# Designing an antibody Fv against a ribosomal subunit interface protein

The target is the ribosomal subunit interface protein from Microbulbifer.

Target sequence: MIELEINAENYDLTDDLKKHIEEKFGGLDEYLNTLERARIAVSWEGGENEQSRVSTQVWGPGHQFDASDIDWQAITAIDKAHHKLLKQIRREHSREISERNRR

Starting Fv, numbered sequentially along each chain: VH: EVQLVESGGGLVQPGGSLRLSCAASGFTADYYHDHWVRQAPGKGLEWVAEFLTRYGTAYYADSVKGRFTISADTSKNTAYLQMNSLRAEDTAVYYCARVPVSGRLFNFNSAFKYWGQGTLVTVSS VL: DIQMTQSPSSLSASVGDRVTITCRASQSNVFAFAWYQQKPGKAPKLLIYSATSLQSGVPSRFSGSRSGTDFTLTISSLQPEDFATYYCQQAWGPIITFGQGTKVEIK

In silico complex, binder last:
């Protein structure tokens, strides 16, 4: 599992939500084995927007991926940001496999 | 009780080299992020380098990249900063800082709670 | 790299005053933000982490807030031991940067 930092700003992270983040992001090195760390920030935007913002970053030697999303439910914003992040990681992994096969 | 103690500072000529040590004690985490932060006389804080003991990976500020090397010896619970091609602008108090990273379900705070007291490096003719 | 522009560079205040210090990030969505206090000849001391969370053992007169790219440290009623230099820090991504510092002096 990668090193995972979870930050909360103006948001009360429950144990269930922390566990969900760990399940989604903790195993990202299974998709690209050079990944070492992720940061997940969950924030609540009050006022007229009244929504959760989830910002994600994962990196290791030679790679850095970023994705963010919003939703009125934090768990949905997490899943949307994770989906965006995983698409980037899968694309980079496929590119590396294709380059190895041309050698 | 946790403690960080820097050593190895001193006076060195421009172009010279120096190795700083950060001896740690009392920490019980599985892994650490070891950092160096410097402060020139009368100036602000500048982050210099980070070492991830789990992976052996290092990151550097642009101002020192290619000249400084951060490392650690986990058996001695000590981090190092090898400083080569030293310049006058490298003159500073050098602090080490440590971020403990525990457990299989990693939850850590990257803010610097633990600092040493600093060691002075003076680069002068 | 993310730059932190801290203001003011110095201020003079009296015991009991409300003091505010601001840092502006050079980009949006900066997280892993912290505030430190430093007294002469001493290492920095962590006050606030994650922009708004008070570090254990830090008096409740210290608070942090964020509005977009603007981060604020507030001391609600300045005490004699609060005369020091204050630094903001971002640690979002692999490169860490500090603000330039704010010296709080006795009036």
């Amino acid at each position: 599992m990668i090193e995972l930092e979870i930050n909360a700003e103006n948001y009360d992270l429950t144990d269930d939500l922390k566990k969900h983040i760990e399940e989604k992001f903790g195993g990202l090195d299974e998709y690209l084995n050079t990944l070492e760390r992720a940061r997940i920030a969950v924030s609540w935007e009050g006022g007229e927007n009244e929504q959760s913002r989830v910002s994600t970053q994962v990196w290791g030697p030679g790679h850095q991926f970023d994705a963010s999303d919003i939703d009125w439910q934090a768990i949905t914003a997490i899943d949307k940001a994770h989906h965006k992040l995983l698409k980037q990681i899968r694309r980079e992994h496929s590119r590396e496999i294709s380059e190895r096969n041309r050698r | 009780e946790v403690q960080l103690v820097e050593s190895g500072g001193g006076l060195v000529q421009p172009g010279g080299s120096l190795r700083l040590s950060c001896a740690a004690s009392g920490f019980t985490a599985d892994y650490y992020h070891d950092h160096w932060v410097r402060q020139a006389p009368g100036k602000g804080l500048e982050w210099v380098a980070e070492f991830l003991t789990r992976y052996g990976t290092a990151y550097y500020a642009d101002s020192v990249k290619g000249r400084f090397t951060i490392s650690a010896d986990t058996s001695k619970n000590t981090a190092y900063l090898q400083m080569n091609s030293l310049r006058a602008e490298d003159t500073a108090v050098y602090y080490c800082a440590r971020v403990p990273v525990s457990g299989r379900l990693f939850n850590f705070n990257s803010a610097f709670k633990y600092w040493g007291q600093g060691t002075l490096v003076t680069v002068s003719s | 790299d993310i730059q932190m522009t801290q203001s003011p560079s110095s201020l003079s205040a009296s015991v009991g005053d409300r003091v505010t210090i601001t840092c502006r990030a050079s980009q949006s969505n900066v997280f892993a933000f912290a505030w430190y206090q430093q007294k002469p000849g001493k290492a920095p001391k962590l006050l606030i982490y994650s922009a708004t969370s008070l570090q254990s053992g830090v008096p409740s007169r210290f608070s942090g807030s964020r509005s977009g790219t603007d981060f604020t440290l507030t001391i609600s009623s300045l005490q004699p031991e609060d005369f020091a230099t204050y630094y903001c820090q971002q640690a979002w991504g692999p490169i860490i940067t500090f603000g330039q510092g704010t010296k709080v002096e006795i009036k």

Every structure and binding outcome here comes from computation rather than experiment.

## CDR-H2 and the other binding loops

Heavy-chain R54K is predicted to be neutral for binding. Like the arginine, the lysine hydrogen-bonds to the backbone of target M1 and packs against target E3, so either long, basic side chain seems to serve. The starting design remains the current lead.

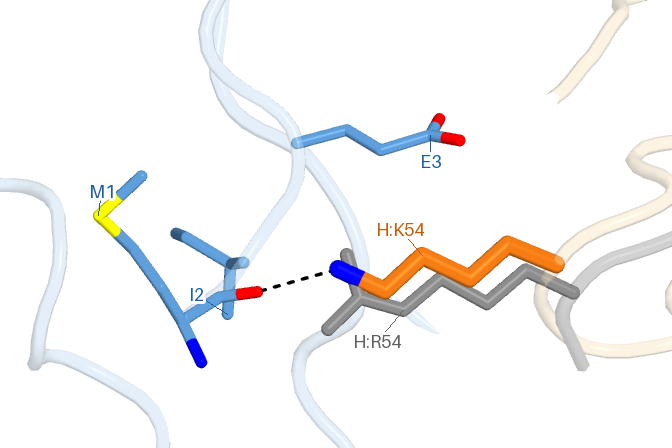
Heavy-chain R54K near target M1, I2 and E3, with the old side chain in gray, the new one in orange and target residues in blue. Throughout, dashed lines are the polar contacts of just the one model drawn; the text goes by what most predictions agree on, which may be fewer bonds.

Once heavy-chain Y59I/L105I and light-chain G93P are made, the binder is expected to grip the target more loosely than the current lead does. Heavy-chain Y59 rests against target W59, which the isoleucine only grazes, while heavy-chain I105 keeps target E22 and adds L4 and I6. Light-chain P93 touches target Q57 but loses the backbone hydrogen bonds that glycine makes to R39 and Q57. Proline has no amide hydrogen and restricts the backbone, so it is a plausible cause, though not an isolated one. The variant is dropped.

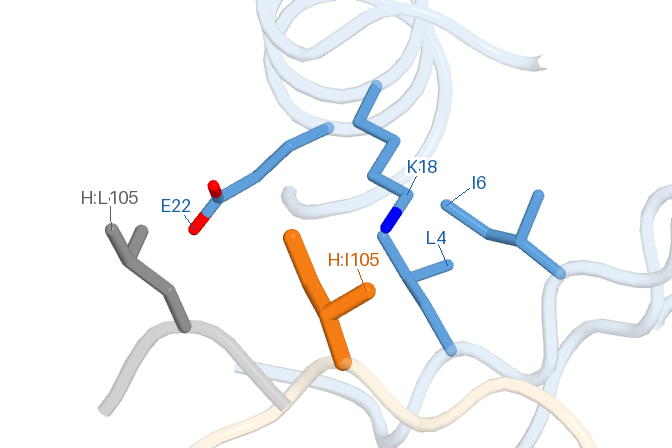
Heavy-chain L105I near target L4, I6, K18 and E22, with the old binder superimposed on the new pose.

With heavy-chain L52E/V101H and light-chain V30Y in place, predicted binding falls sharply. Heavy-chain H101 still lies against target E3, and light-chain Y30 gains a contact with target S55. At heavy-chain position 52, however, a leucine that packs against target R37 becomes a carboxylate close to target E3 and E36. Repulsion between like charges probably contributes, although the three replacements cannot be judged separately. None is kept.

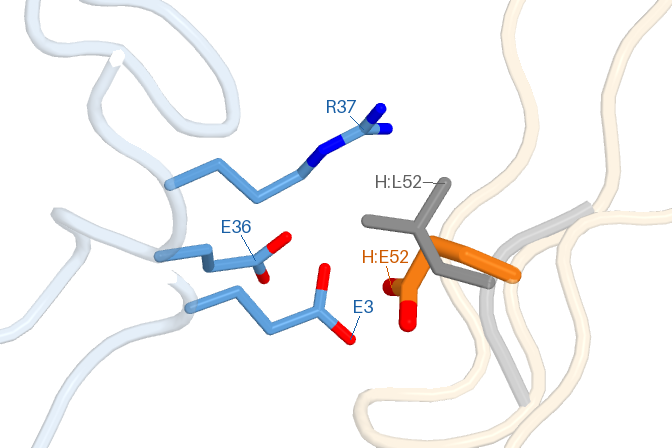
Heavy-chain L52E with target E3, E36 and R37.

Heavy-chain E50Y is likely a wash in predicted binding. The glutamate's salt bridge with target R37 gives way to a hydrogen bond from the tyrosine to the same residue. New hydrogen bonds to target E36, R37 and S55 appear elsewhere, perhaps offsetting lost light-chain contacts with target R39. The current lead keeps E50.

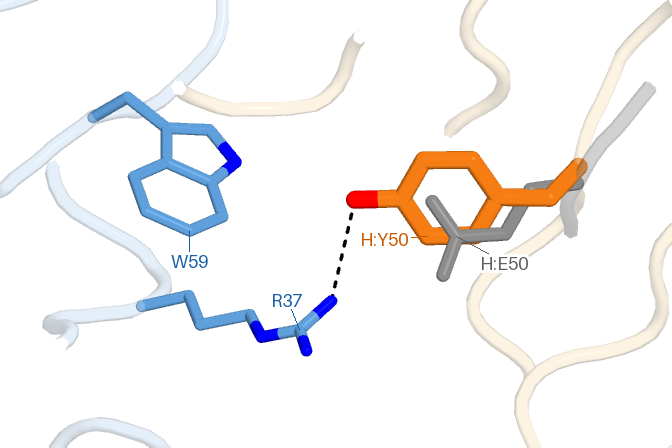
Heavy-chain E50Y with target R37 and W59.

## CDR-H3 and CDR-L1

Heavy-chain L105F/N109R/S110T, all within CDR-H3, favors binding in the model. The larger F105 covers target M1 as well as E22. Where N109 only brushes target E5, the longer R109 hydrogen-bonds to the backbone of target I6. T110 retains the serine's bonds to target E5 and adds one to R39, while heavy-chain F106 and F108 gain packing against target M1 and R37, respectively. The loop appears to hold the target's first strand more fully, and this variant becomes the current lead.

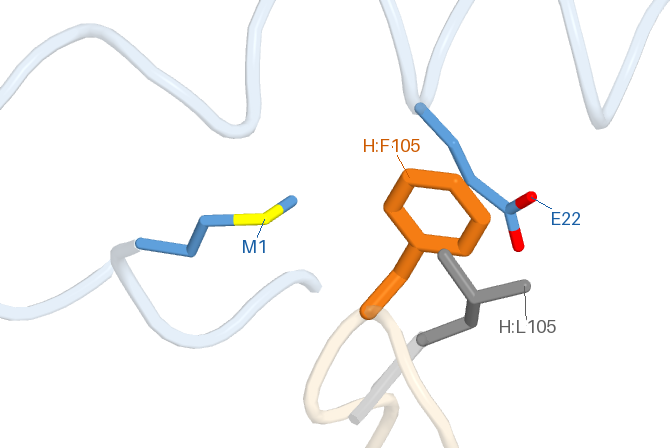
Heavy-chain L105F with target M1 and E22.

The light-chain F33L variant shows improved predicted binding. Neither side chain at this CDR-L1 position makes a lasting contact with the target, so the effect is presumably indirect. Nearby light-chain F31 leaves target E9 and gains R39, T56 and Q57, while light-chain A91 and W92 lose their contacts with R39. The smaller leucine may let the loop settle differently against the target's strands. F33L joins the current lead.

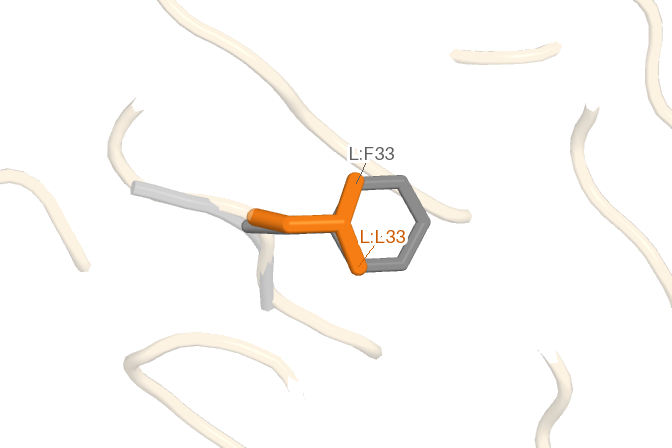
Light-chain F33L, with no target residue near enough to be drawn.

Heavy-chain T110Q is computed to be neutral for binding. Glutamine loses the threonine's side-chain hydrogen bonds to target E5 and R39 but preserves the backbone bond to E5. Those side-chain bonds therefore seem dispensable, at least when the residue stays polar. T110 is retained.

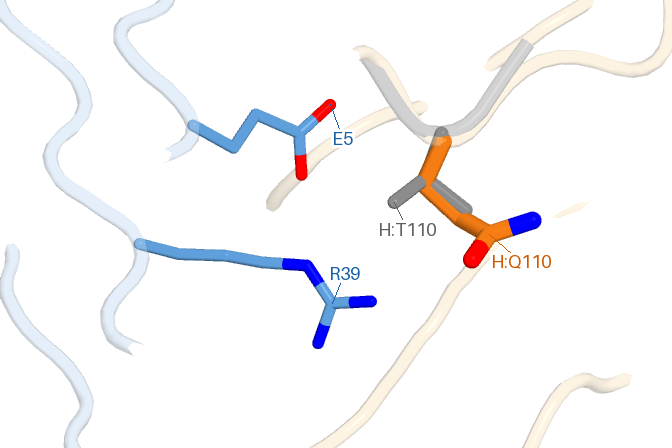
Heavy-chain T110Q with target E5 and R39.

Once heavy-chain D30S/F105L/T110S is made, the binder is predicted to hold the target about as tightly as the current lead does. Position 30, in CDR-H1, has no persistent target contact before or after. L105 gives up target M1 but keeps E22, and S110 makes the same bonds as threonine. Two of the three earlier CDR-H3 replacements are undone here without evident cost, which points toward R109 as the useful one, although it is never tested alone. The current lead stands.

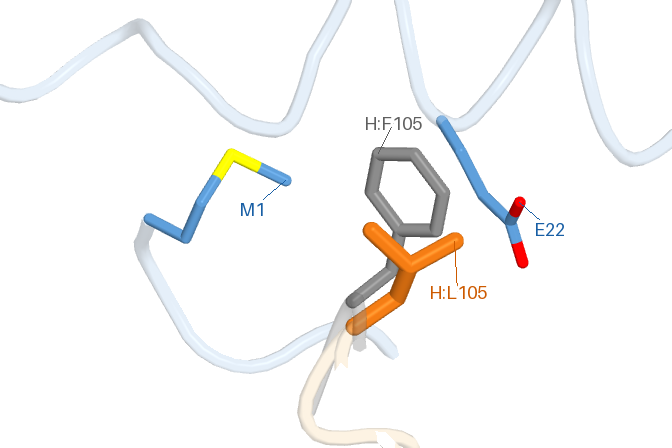
Heavy-chain F105L with target M1 and E22.

With heavy-chain T110S alone in place, predicted binding stays level. Both residues offer a hydroxyl to target E5 and R39 and make the backbone bond to E5, so the threonine's methyl group apparently adds little. The replacement is not adopted.

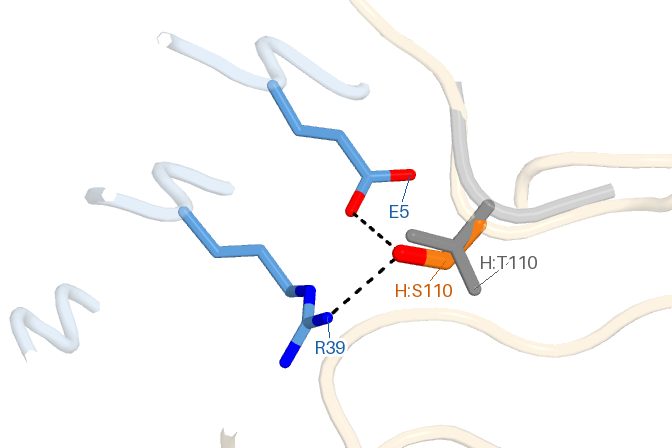
Heavy-chain T110S with target E5 and R39.

Heavy-chain F105H is probably a wash, according to the model. The smaller, more polar ring still lies against target E22 but no longer covers M1. As with leucine, losing M1 seems to cost little. F105 stays.

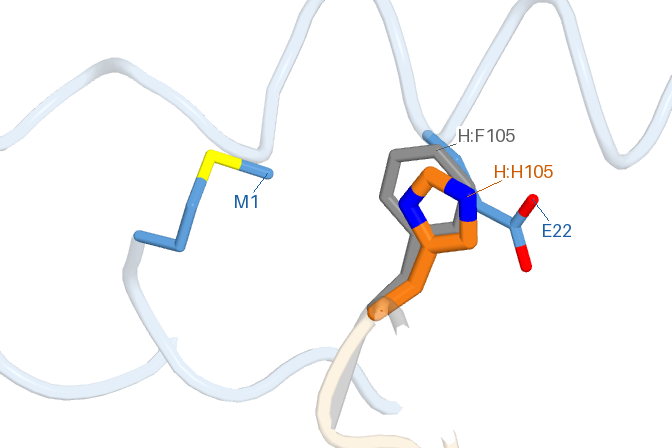
Heavy-chain F105H with target M1 and E22.

## CDR-L2 and the heavy-chain loops

Light-chain S53Y, in CDR-L2, has a neutral influence on predicted binding. The serine scarcely reaches target A8, whereas the tyrosine packs against it and hydrogen-bonds to the backbone of target Y11. Meanwhile, light-chain T52 loses its bond to the backbone of target N10, so the gain and loss may cancel. The current lead is unchanged.

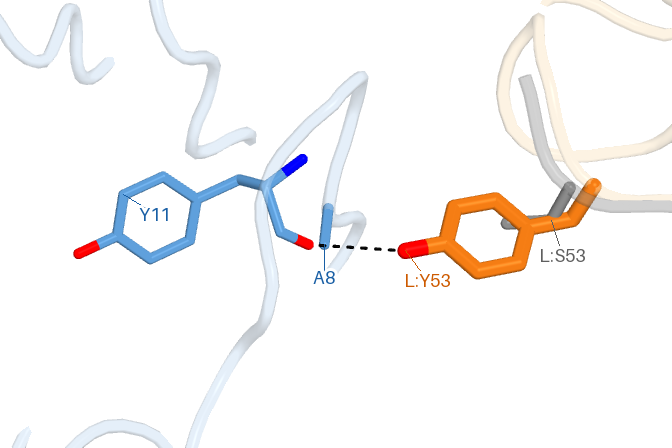
Light-chain S53Y with target A8 and Y11.

The heavy-chain Y55L variant shows essentially unchanged binding in the prediction. The CDR-H2 tyrosine lies against target E3 and E36 and hydrogen-bonds to the E36 backbone; leucine preserves only the packing against E36. A new salt bridge between heavy-chain R54 and target E3 may make up the difference. Y55 is kept.

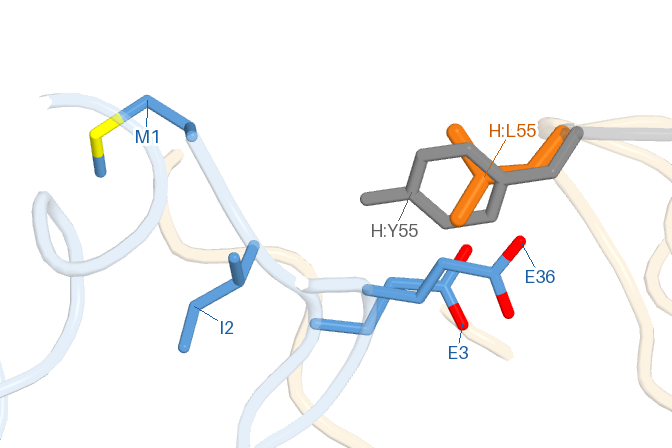
Heavy-chain Y55L with target M1, I2, E3 and E36.

The combination of heavy-chain Y55R/F105R and light-chain T52S is modelled as neutral for binding. Heavy-chain R55 makes only glancing contacts in place of the tyrosine's, and heavy-chain R54 again forms a salt bridge with target E3. Heavy-chain R105 packs against target M1 and E22 as phenylalanine does, while light-chain S52 loses the bond to the target N10 backbone. These positions appear tolerant, but the variant does not displace the current lead.

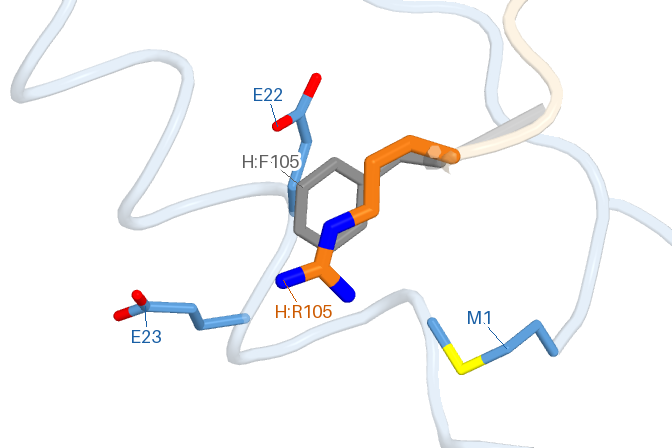
Heavy-chain F105R with target M1, E22 and E23.

## Around target R37 and R39

Once heavy-chain E50D/T57S/T110I is made, the binder is expected to grip the target far more loosely than the current lead does. Aspartate keeps the negative charge but is one carbon shorter, and the salt bridge to target R37 disappears. S57 still hydrogen-bonds to target E36 but no longer packs against it. I110 keeps the backbone bond to target E5 and trades the hydroxyl's bonds for packing. Since T110Q loses those bonds without evident cost, E50D is the likelier cause, though it is not isolated here. The variant is discarded.

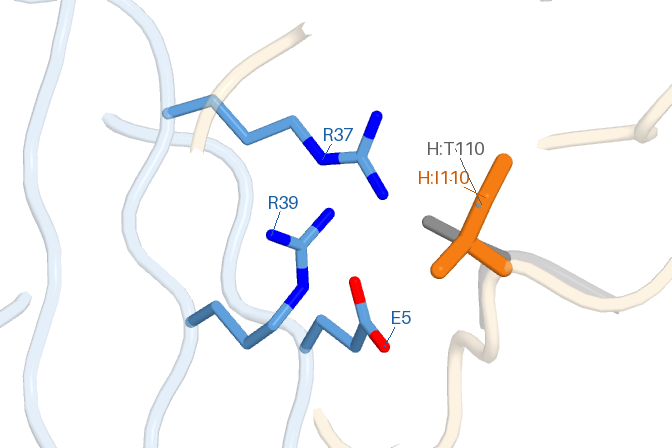
Heavy-chain T110I with target E5, R37 and R39.

With heavy-chain E50T in place, predicted binding drops steeply. The short, uncharged threonine makes no lasting target contact, leaving R37 without its salt bridge. This single replacement shows that position 50 matters in the model. Because tyrosine is tolerated in the starting design and aspartate loses the contact, reaching R37 with a polar group seems more important than charge alone. E50 stays.

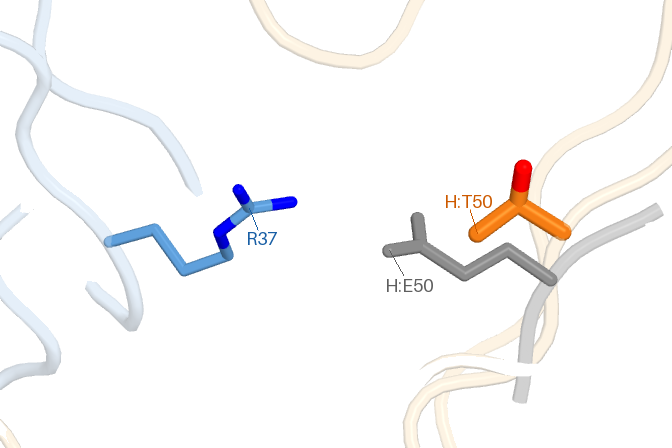
Heavy-chain E50T with target R37.

Heavy-chain E50G with light-chain S53H/G93T is likely a major setback for predicted binding. The model cannot place this variant reliably on the target, so its contacts cannot explain the result. Glycine has no side chain to offer target R37, and threonine could disturb the backbone bonds that light-chain G93 makes to target R39 and Q57. Both reasons are conjecture, and the role of S53H is unknown. None is carried forward.

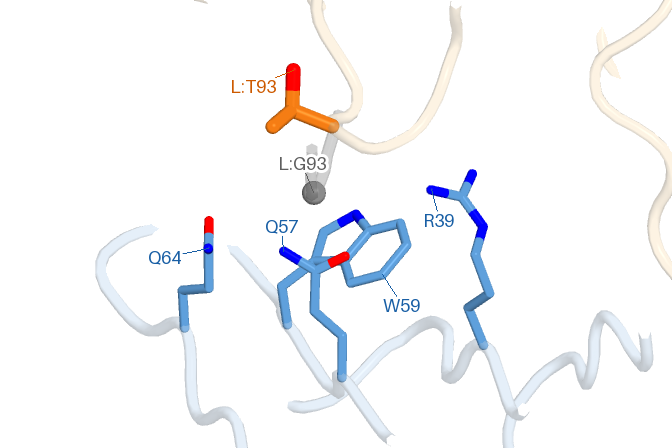
Light-chain G93T with target R39, Q57, W59 and Q64.

## What the target wants from a binder

The best design carries heavy-chain L105F/N109R/S110T and light-chain F33L. Its predicted binding is far better than that of the starting design, and its interface is modelled with confidence.

Final sequence: VH: EVQLVESGGGLVQPGGSLRLSCAASGFTADYYHDHWVRQAPGKGLEWVAEFLTRYGTAYYADSVKGRFTISADTSKNTAYLQMNSLRAEDTAVYYCARVPVSGRFFNFRTAFKYWGQGTLVTVSS VL: DIQMTQSPSSLSASVGDRVTITCRASQSNVFALAWYQQKPGKAPKLLIYSATSLQSGVPSRFSGSRSGTDFTLTISSLQPEDFATYYCQQAWGPIITFGQGTKVEIK

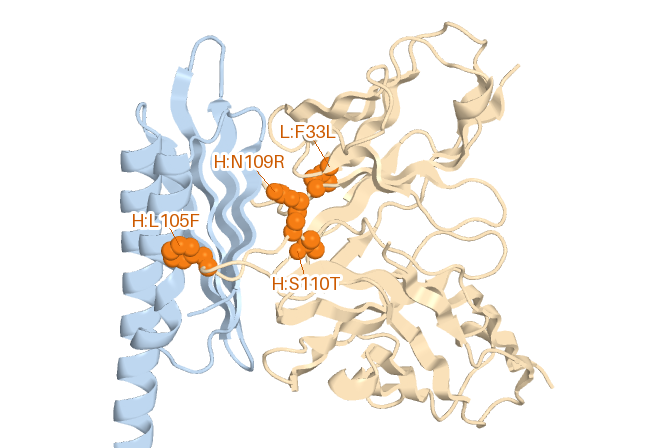
The final complex, with the target in pale blue, the binder in pale orange and side chains that differ from the start as orange spheres.

The predictions favor a side chain at heavy-chain position 50 that is long and polar enough to engage target R37, such as glutamate or tyrosine. They also favor a CDR-H3 that runs along the target's first strand. In the final model, heavy-chain F106 and F108 pack against that strand and make backbone bonds with target L4, T110 binds target E5, and R109 hydrogen-bonds to target N7.

On the light chain, the predictions favor leucine over phenylalanine at position 33, with the aromatic F31 lying across target R39, A41 and S55 to Q57. Light-chain G93 bonds through its backbone to target R39 and Q57, and both variants that replace it fare worse, though each has other changes. Light-chain W92, P94 and R66 contact target Q57, W59 and E9, respectively, but are never varied.

Heavy-chain positions 54, 55 and 105 and light-chain positions 52 and 53 appear to allow some variety, and heavy-chain 110 accepts serine, threonine or glutamine. The predictions argue most clearly against a short side chain at heavy-chain 50. More tentatively, they disfavor an acid at heavy-chain 52, beside target E3 and E36, and proline or threonine at light-chain 93.